Client: How does a binder grip a mostly helical surface where a few greasy side chains lie among glutamates, glutamines and an arginine? My target is a YueH family protein from Bacillaceae, and my binder is a nanobody.

Target: MKIRKNFLEGLEQKVFIYENKKEEFFVIAVPDIQWSYSFTYEEEHMQTKLMQSLKERIAPETAEILSSRILQWTTEM

Starting nanobody: QVQLQESGGGLVQAGGSLRLSCAVSGIIFSSSVMYWYRQAPGKQRELVAIIGTGGLTDYADSAKGRFTISRDNTKNTVYLQMDNLKPEDTAVYYCNAFWASNSYWGQGTQVTVSS

Predicted starting complex, target first:
Amino acid sequence: MKIRKNFLEGLEQKVFIYENKKEEFFVIAVPDIQWSYSFTYEEEHMQTKLMQSLKERIAPETAEILSSRILQWTTEM
Amino acid sequence: QVQLQESGGGLVQAGGSLRLSCAVSGIIFSSSVMYWYRQAPGKQRELVAIIGTGGLTDYADSAKGRFTISRDNTKNTVYLQMDNLKPEDTAVYYCNAFWASNSYWGQGTQVTVSS
Repeated sequence: MKIRKNFLEGLEQKVFIYENKKEEFFVIAVPDIQWSYSFTYEEEHMQTKLMQSLKERIAPETAEILSSRILQWTTEM
Repeated sequence: QVQLQESGGGLVQAGGSLRLSCAVSGIIFSSSVMYWYRQAPGKQRELVAIIGTGGLTDYADSAKGRFTISRDNTKNTVYLQMDNLKPEDTAVYYCNAFWASNSYWGQGTQVTVSS
């Protein structure tokens, strides 16, 4: 599991990224906004799915940025 | 037909500056999220900077304080101003657009920073 830091609007938000390589899935948690999301390696259109889910918690433009960071961080695992 | 064309790369001494440009056609540019990525030899491609549809920006730690992403929606162009360049910044830099649920990539421009 890796912890990443997101700094938007002057606030630090911790992003927890869990990867299970055996079962091929991720779990992402951002406790500061009471949000979590899980997805498999095979799942498509993840940029859009993460953005739509995040928009329920945070401003739309912030969701654009955070979803992009999350997907990049999953490629770094 | 979507096209992204990077330009502005080249050879520069450490401590120098470059400005990259990426001209975009075939999408509604003002409705796109724009990115700069880079890939050094033998390394994974890494995110450098993001600019959202409303101009909100974010940066990788390695770029923060030295690089500035900007966009001009009247010219359908995204920029990366790179200051205080280091040899570690040597890479192929790629422009990337996310628009209408699709991702589009340019062919890249080489940046080489000599010591």

Consultant: It has to cover the nonpolar spots while leaving the polar groups access to water or a suitable partner. All structures and outcomes here are computed predictions, not measurements. Numbering runs sequentially along each chain, with no antibody scheme. Each variant is compared with the working design, the best so far.

Client: The nanobody's Phe98, in CDR3, rests against target Gln47. Does it bind better with F98Y?

Consultant: No, it is predicted to bind worse, and no reliable binding pose emerges. The added hydroxyl may be costly to bury there.

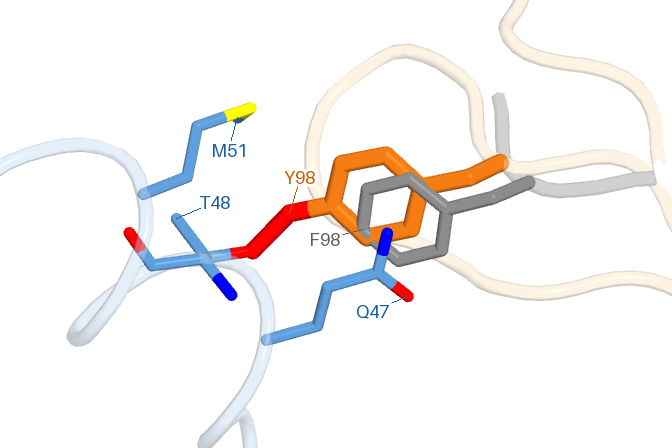
F98Y near target Gln47, Thr48 and Met51, with the old side chain gray, the new one orange and target residues blue. Throughout, dashed lines are the polar contacts of just the one model drawn; the text counts only contacts that most of the models share.

Client: Leu56 in CDR2 touches target Glu61 and Ile65, with a backbone hydrogen bond to Glu61. Up, down or flat: how does L56E affect binding?

Consultant: Down, in the prediction. The pose is uncertain, but glutamate plausibly repels Glu61 and covers Ile65 poorly.

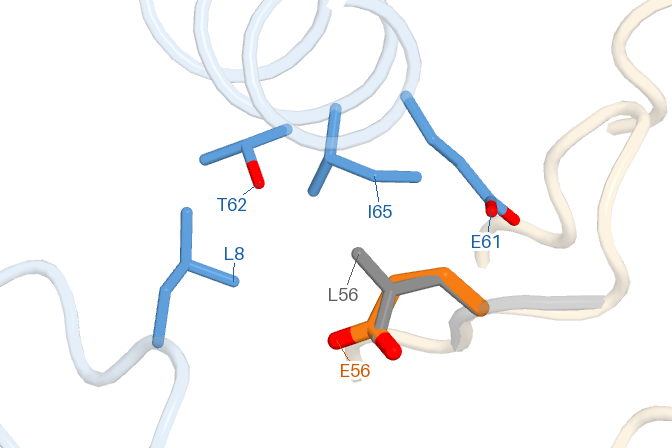
L56E overlaid on the working design's pose, near target Glu61, Thr62 and Ile65.

Client: In CDR2, Gly54 has a backbone hydrogen bond to target Glu61, while Asp58 touches target Ile65 and forms a salt bridge with Arg69. What happens with G54P and D58W?

Consultant: Predicted binding gets much weaker, with no dependable pose. Proline restricts the backbone and tryptophan cannot keep the salt bridge, so either could be responsible.

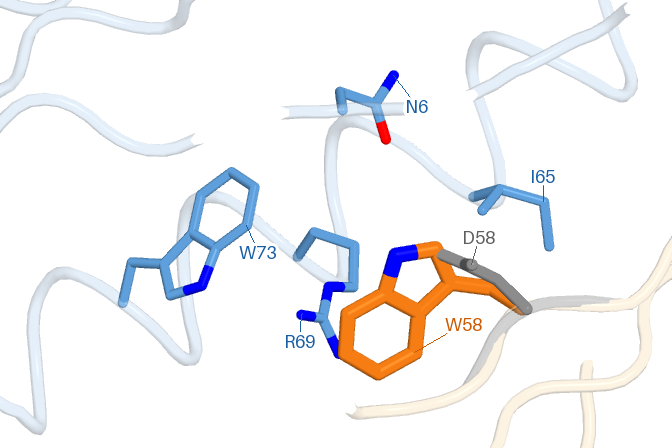
D58W overlaid on the working design's pose, near target Asn6, Ile65, Arg69 and Trp73.

Client: Thr53 in CDR2 lies against target Glu64, hydrogen bonding through both backbone and side chain. Is T53K, with G54K next door, harmful or helpful?

Consultant: Very harmful, as modelled, and the nanobody cannot be placed reliably. Lysines look suited to the target's glutamates, but their charge may not repay the loss of threonine's short-range hydrogen bonding.

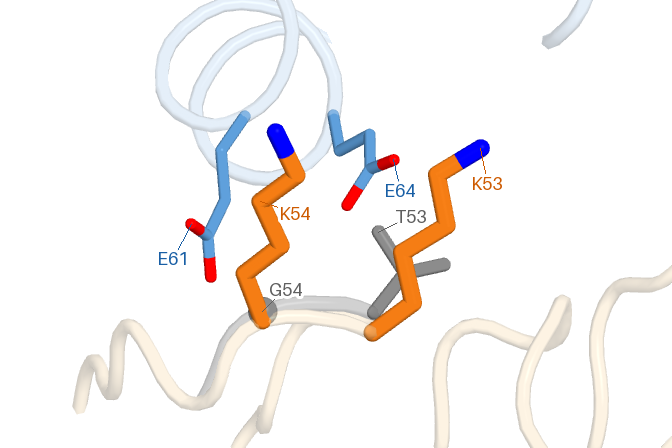
T53K and G54K overlaid on the working design's pose, near target Glu61 and Glu64.

Client: Val33 in CDR1 also sits against target Glu64. Is binding better with V33R?

Consultant: No, the prediction is far worse, without a trustworthy pose. Arginine could pair with glutamate in principle, but it is probably too long for this space.

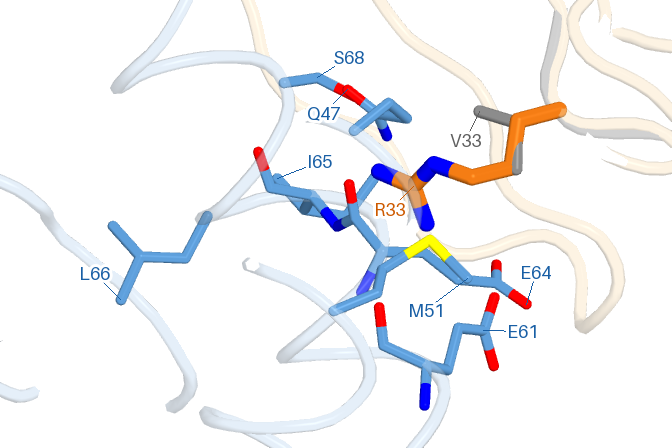
V33R overlaid on the working design's pose, near target Gln47, Met51, Glu64 and Ser68.

Client: Ile50 in CDR2 contacts target Ile65 and Arg69. With I50L, plus F98L beside target Gln47, is binding up, down or flat?

Consultant: Sharply down in the prediction, with the contacts unresolved. Both positions stay hydrophobic, so shape seems to matter, whether that is isoleucine's branching, phenylalanine's flat ring or both.

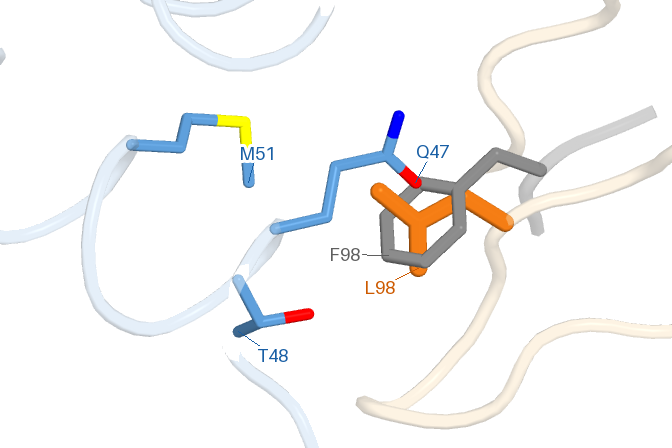
F98L near target Gln47, Thr48 and Met51.

Client: Gly52 in CDR2 only grazes target Glu61, Glu64 and Ile65. What happens if we combine G52A with T53L, replacing the threonine bonded to Glu64?

Consultant: Binding is expected to weaken greatly, and no clear pose appears. Leucine lacks threonine's hydroxyl, and alanine's methyl may crowd the target helix. Their effects cannot be separated here.

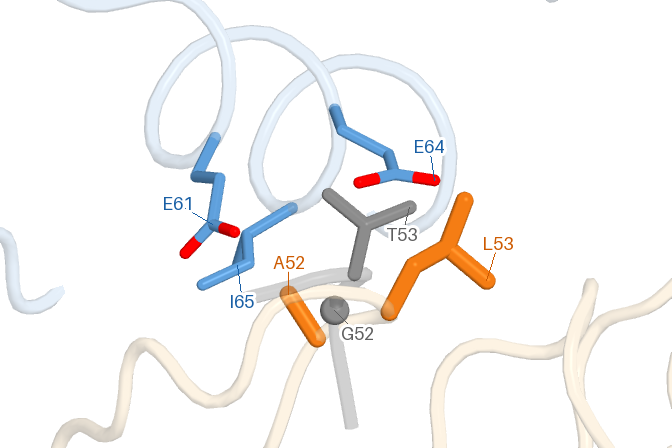
G52A and T53L near target Glu61, Glu64 and Ile65.

Client: Back to the nanobody's Thr53 and Gly54, bonded to target Glu64 and Glu61 respectively. Is T53K with G54N harmful or helpful?

Consultant: Harmful by prediction, though less so than the double lysine. The pose is again uncertain. Each variant replacing Thr53 fares poorly, which suggests its hydroxyl matters, although none changes it alone.

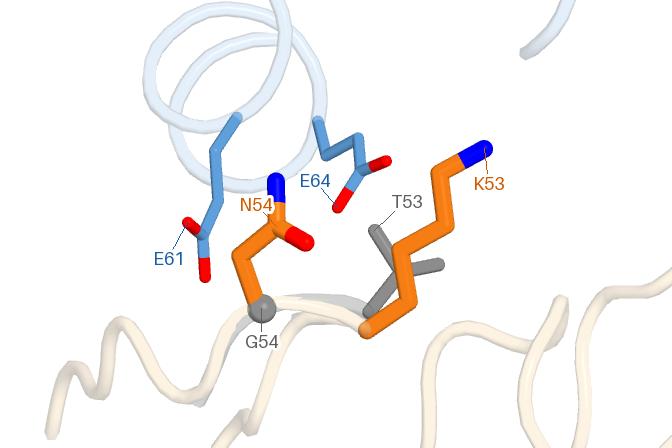
T53K and G54N overlaid on the working design's pose, near target Glu61 and Glu64.

Client: Tyr35 in CDR1 touches and hydrogen bonds to target Ser68, while Tyr59 in CDR2 just brushes target Arg69. Does the nanobody bind better with Y35S and Y59Q?

Consultant: No, predicted binding is about the same, so neither is kept. Ser35 makes no steady contact, Gln59 still brushes Arg69, and the nanobody's Ile50 loses its packing against that arginine. Both rings appear dispensable, though the contacts don't explain why the losses cost so little.

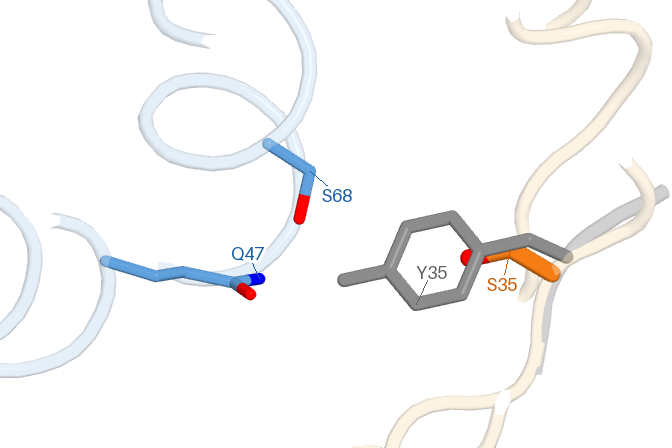
Y35S near target Gln47 and Ser68.

Client: Then take Y35E, at that contact with target Ser68, together with F98Y beside target Gln47. Up, down or flat?

Consultant: Far down, as computed, with no convincing pose. The drop exceeds that of F98Y alone, so glutamate probably adds a penalty, perhaps by burying a charge near target Glu64.

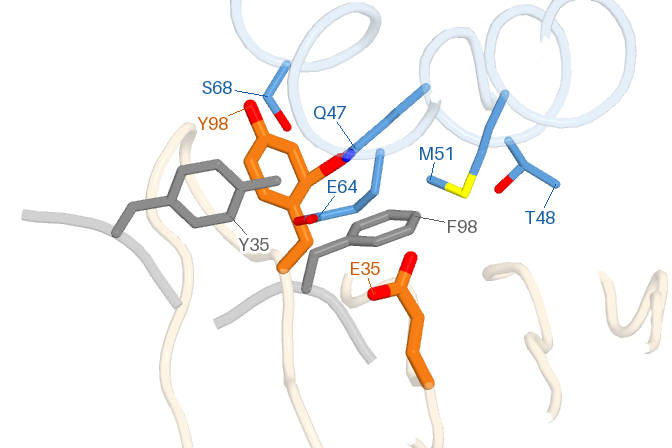
F98Y and Y35E near target Gln47, Met51, Glu64 and Ser68.

Client: Ser101 in CDR3 hydrogen bonds to target Thr48. What happens with S101A plus L56I, where the leucine covers target Glu61 and Ile65?

Consultant: Modelled binding gets weaker, and the new contacts are unclear. Alanine gives up a hydrogen-bonding side chain, while isoleucine branches closer to the backbone and may fit less well. Either might account for it.

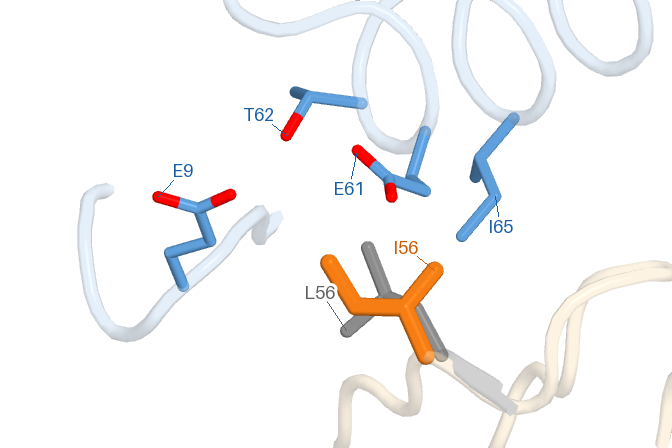
L56I near target Glu9, Glu61, Thr62 and Ile65.

Client: Is I50D alone, replacing the isoleucine against target Ile65 and Arg69, harmful or helpful?

Consultant: It is predicted to be very harmful, leaving no reliable pose. Any attraction to Arg69 is probably outweighed by losing nonpolar contact and pressing a charge against Ile65. The starting sequence remains the working design.

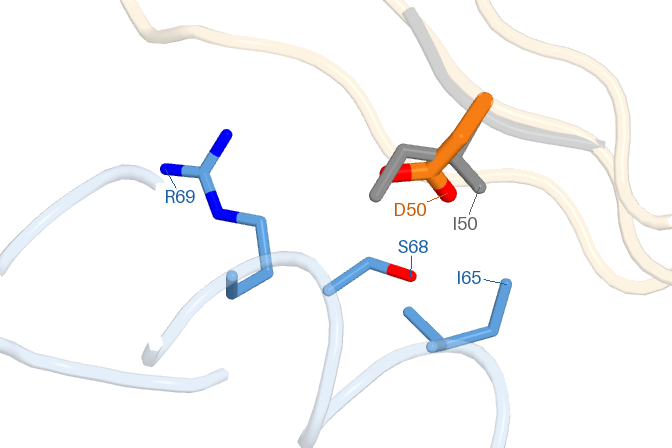
I50D overlaid on the working design's pose, near target Ile65, Ser68 and Arg69.

Client: Does the nanobody bind better with V33I, at the valine that leans on target Glu64?

Consultant: Yes, it is predicted to bind far better, and this becomes the working design. Ile33 still leans on Glu64, so no new partner explains the gain. One extra carbon probably fills the space more snugly while preserving valine's branching next to the backbone.

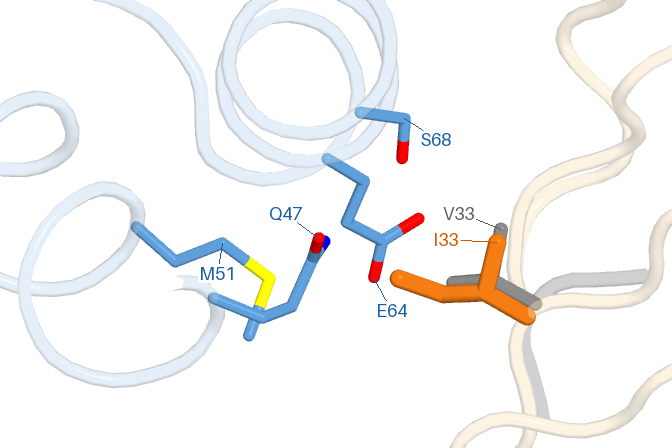
V33I near target Gln47, Met51, Glu64 and Ser68.

Client: In that design, Tyr35 still bonds to target Ser68, and Ile50 still meets target Ile65 and Arg69. Up, down or flat for Y35E with I50H?

Consultant: Steeply down in the prediction, with no settled pose. Glutamate may again be hard to bury, and histidine's polar ring may be a poor substitute for isoleucine. Neither is carried forward.

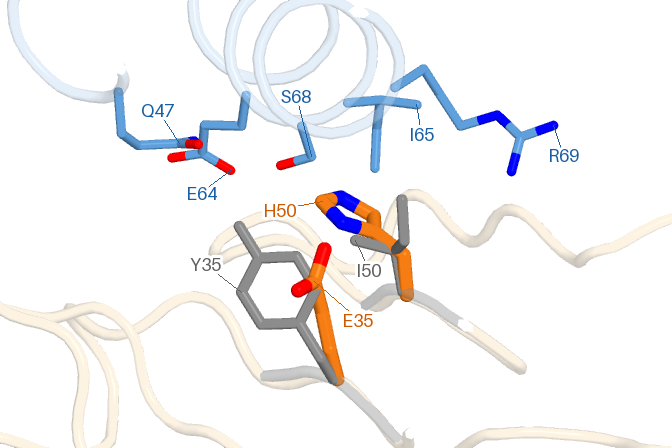
I50H and Y35E overlaid on the working design's pose, near target Glu64, Ile65, Ser68 and Arg69.

Client: What happens if we go with I33Y, enlarging the side chain against target Glu64 again?

Consultant: Computed binding gets much weaker, so Ile33 stays. There is no dependable pose to inspect, but the tyrosine and arginine results together suggest a space that accommodates isoleucine and little more.

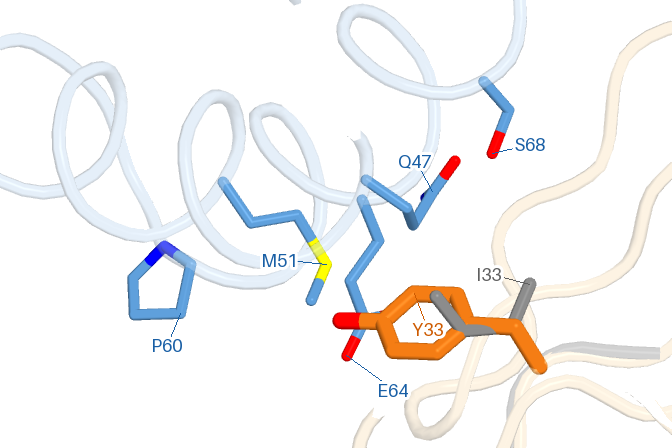
I33Y overlaid on the working design's pose, near target Gln47, Met51, Pro60 and Glu64.

Client: In the working design, Gly54 now only skims target Glu61 and Glu64, and Ser101 bonds to target Thr48. Is G54K with S101D harmful or helpful?

Consultant: Helpful, according to the prediction, and both are kept. Asp101 retains the hydrogen bond to Thr48, and also touches and hydrogen bonds to target His45. The nanobody's framework Leu47 gains contact with target Arg69. Lys54 only skims the two glutamates, though its charge may complement them. The carboxylate's ability to accept hydrogen bonds from both partners is a plausible explanation, but neither mutation is tested alone.

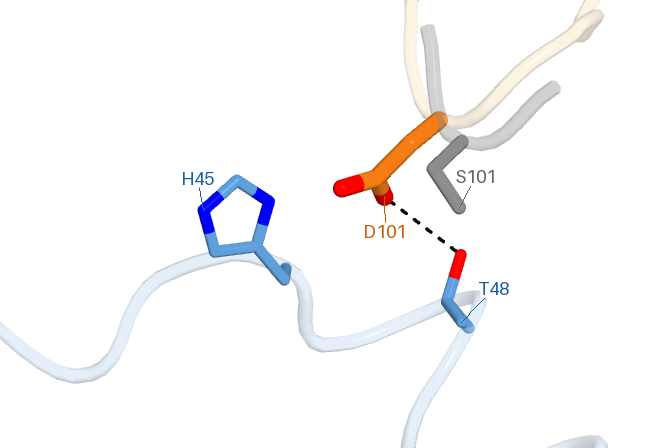
S101D near target His45 and Thr48.

Client: Which design comes out best overall?

Consultant: The one carrying V33I, G54K and S101D. It is predicted to bind far better than the start, with a confidently modelled interface.

Final nanobody: QVQLQESGGGLVQAGGSLRLSCAVSGIIFSSSIMYWYRQAPGKQRELVAIIGTKGLTDYADSAKGRFTISRDNTKNTVYLQMDNLKPEDTAVYYCNAFWADNSYWGQGTQVTVSS

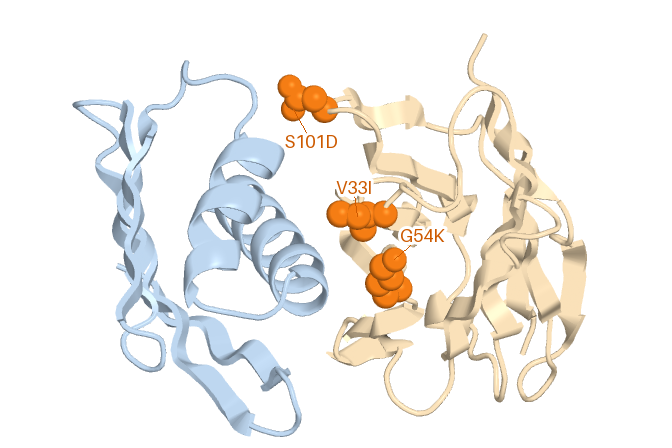
The whole final complex, with the target pale blue, the binder pale orange and the side chains that differ from the start as orange spheres.

Client: So what does this target want from a binder?

Consultant: The predictions favor closely fitted hydrophobic side chains: Ile33 against target Glu64, Ile50 against target Ile65 and Arg69, Leu56 against target Glu61 and Ile65, and Phe98 against target Gln47 and Met51. Framework Leu47 extends that cover to target Arg69 and Gln72. Isoleucine at position 33 is the only gain traced to a single mutation.

Around these, they favor short polar partners: Thr53 for target Glu64, Asp58 for target Arg69, and Asp101 for target His45 and Thr48, although the evidence for each comes from paired mutations. The nanobody's Tyr35 hydrogen bonds to target Gln47 and Ser68 in the final model, yet serine appears tolerable there. Position 54 can carry lysine, at least alongside Ile33, Thr53 and Asp101.

They disfavor long or bulky residues at binder position 33, tyrosine at 98, negative charge at 50, 56 and probably 35, and the combinations that replace Thr53. A nearby opposite charge on the target is not reason enough to give up a side chain that already fits.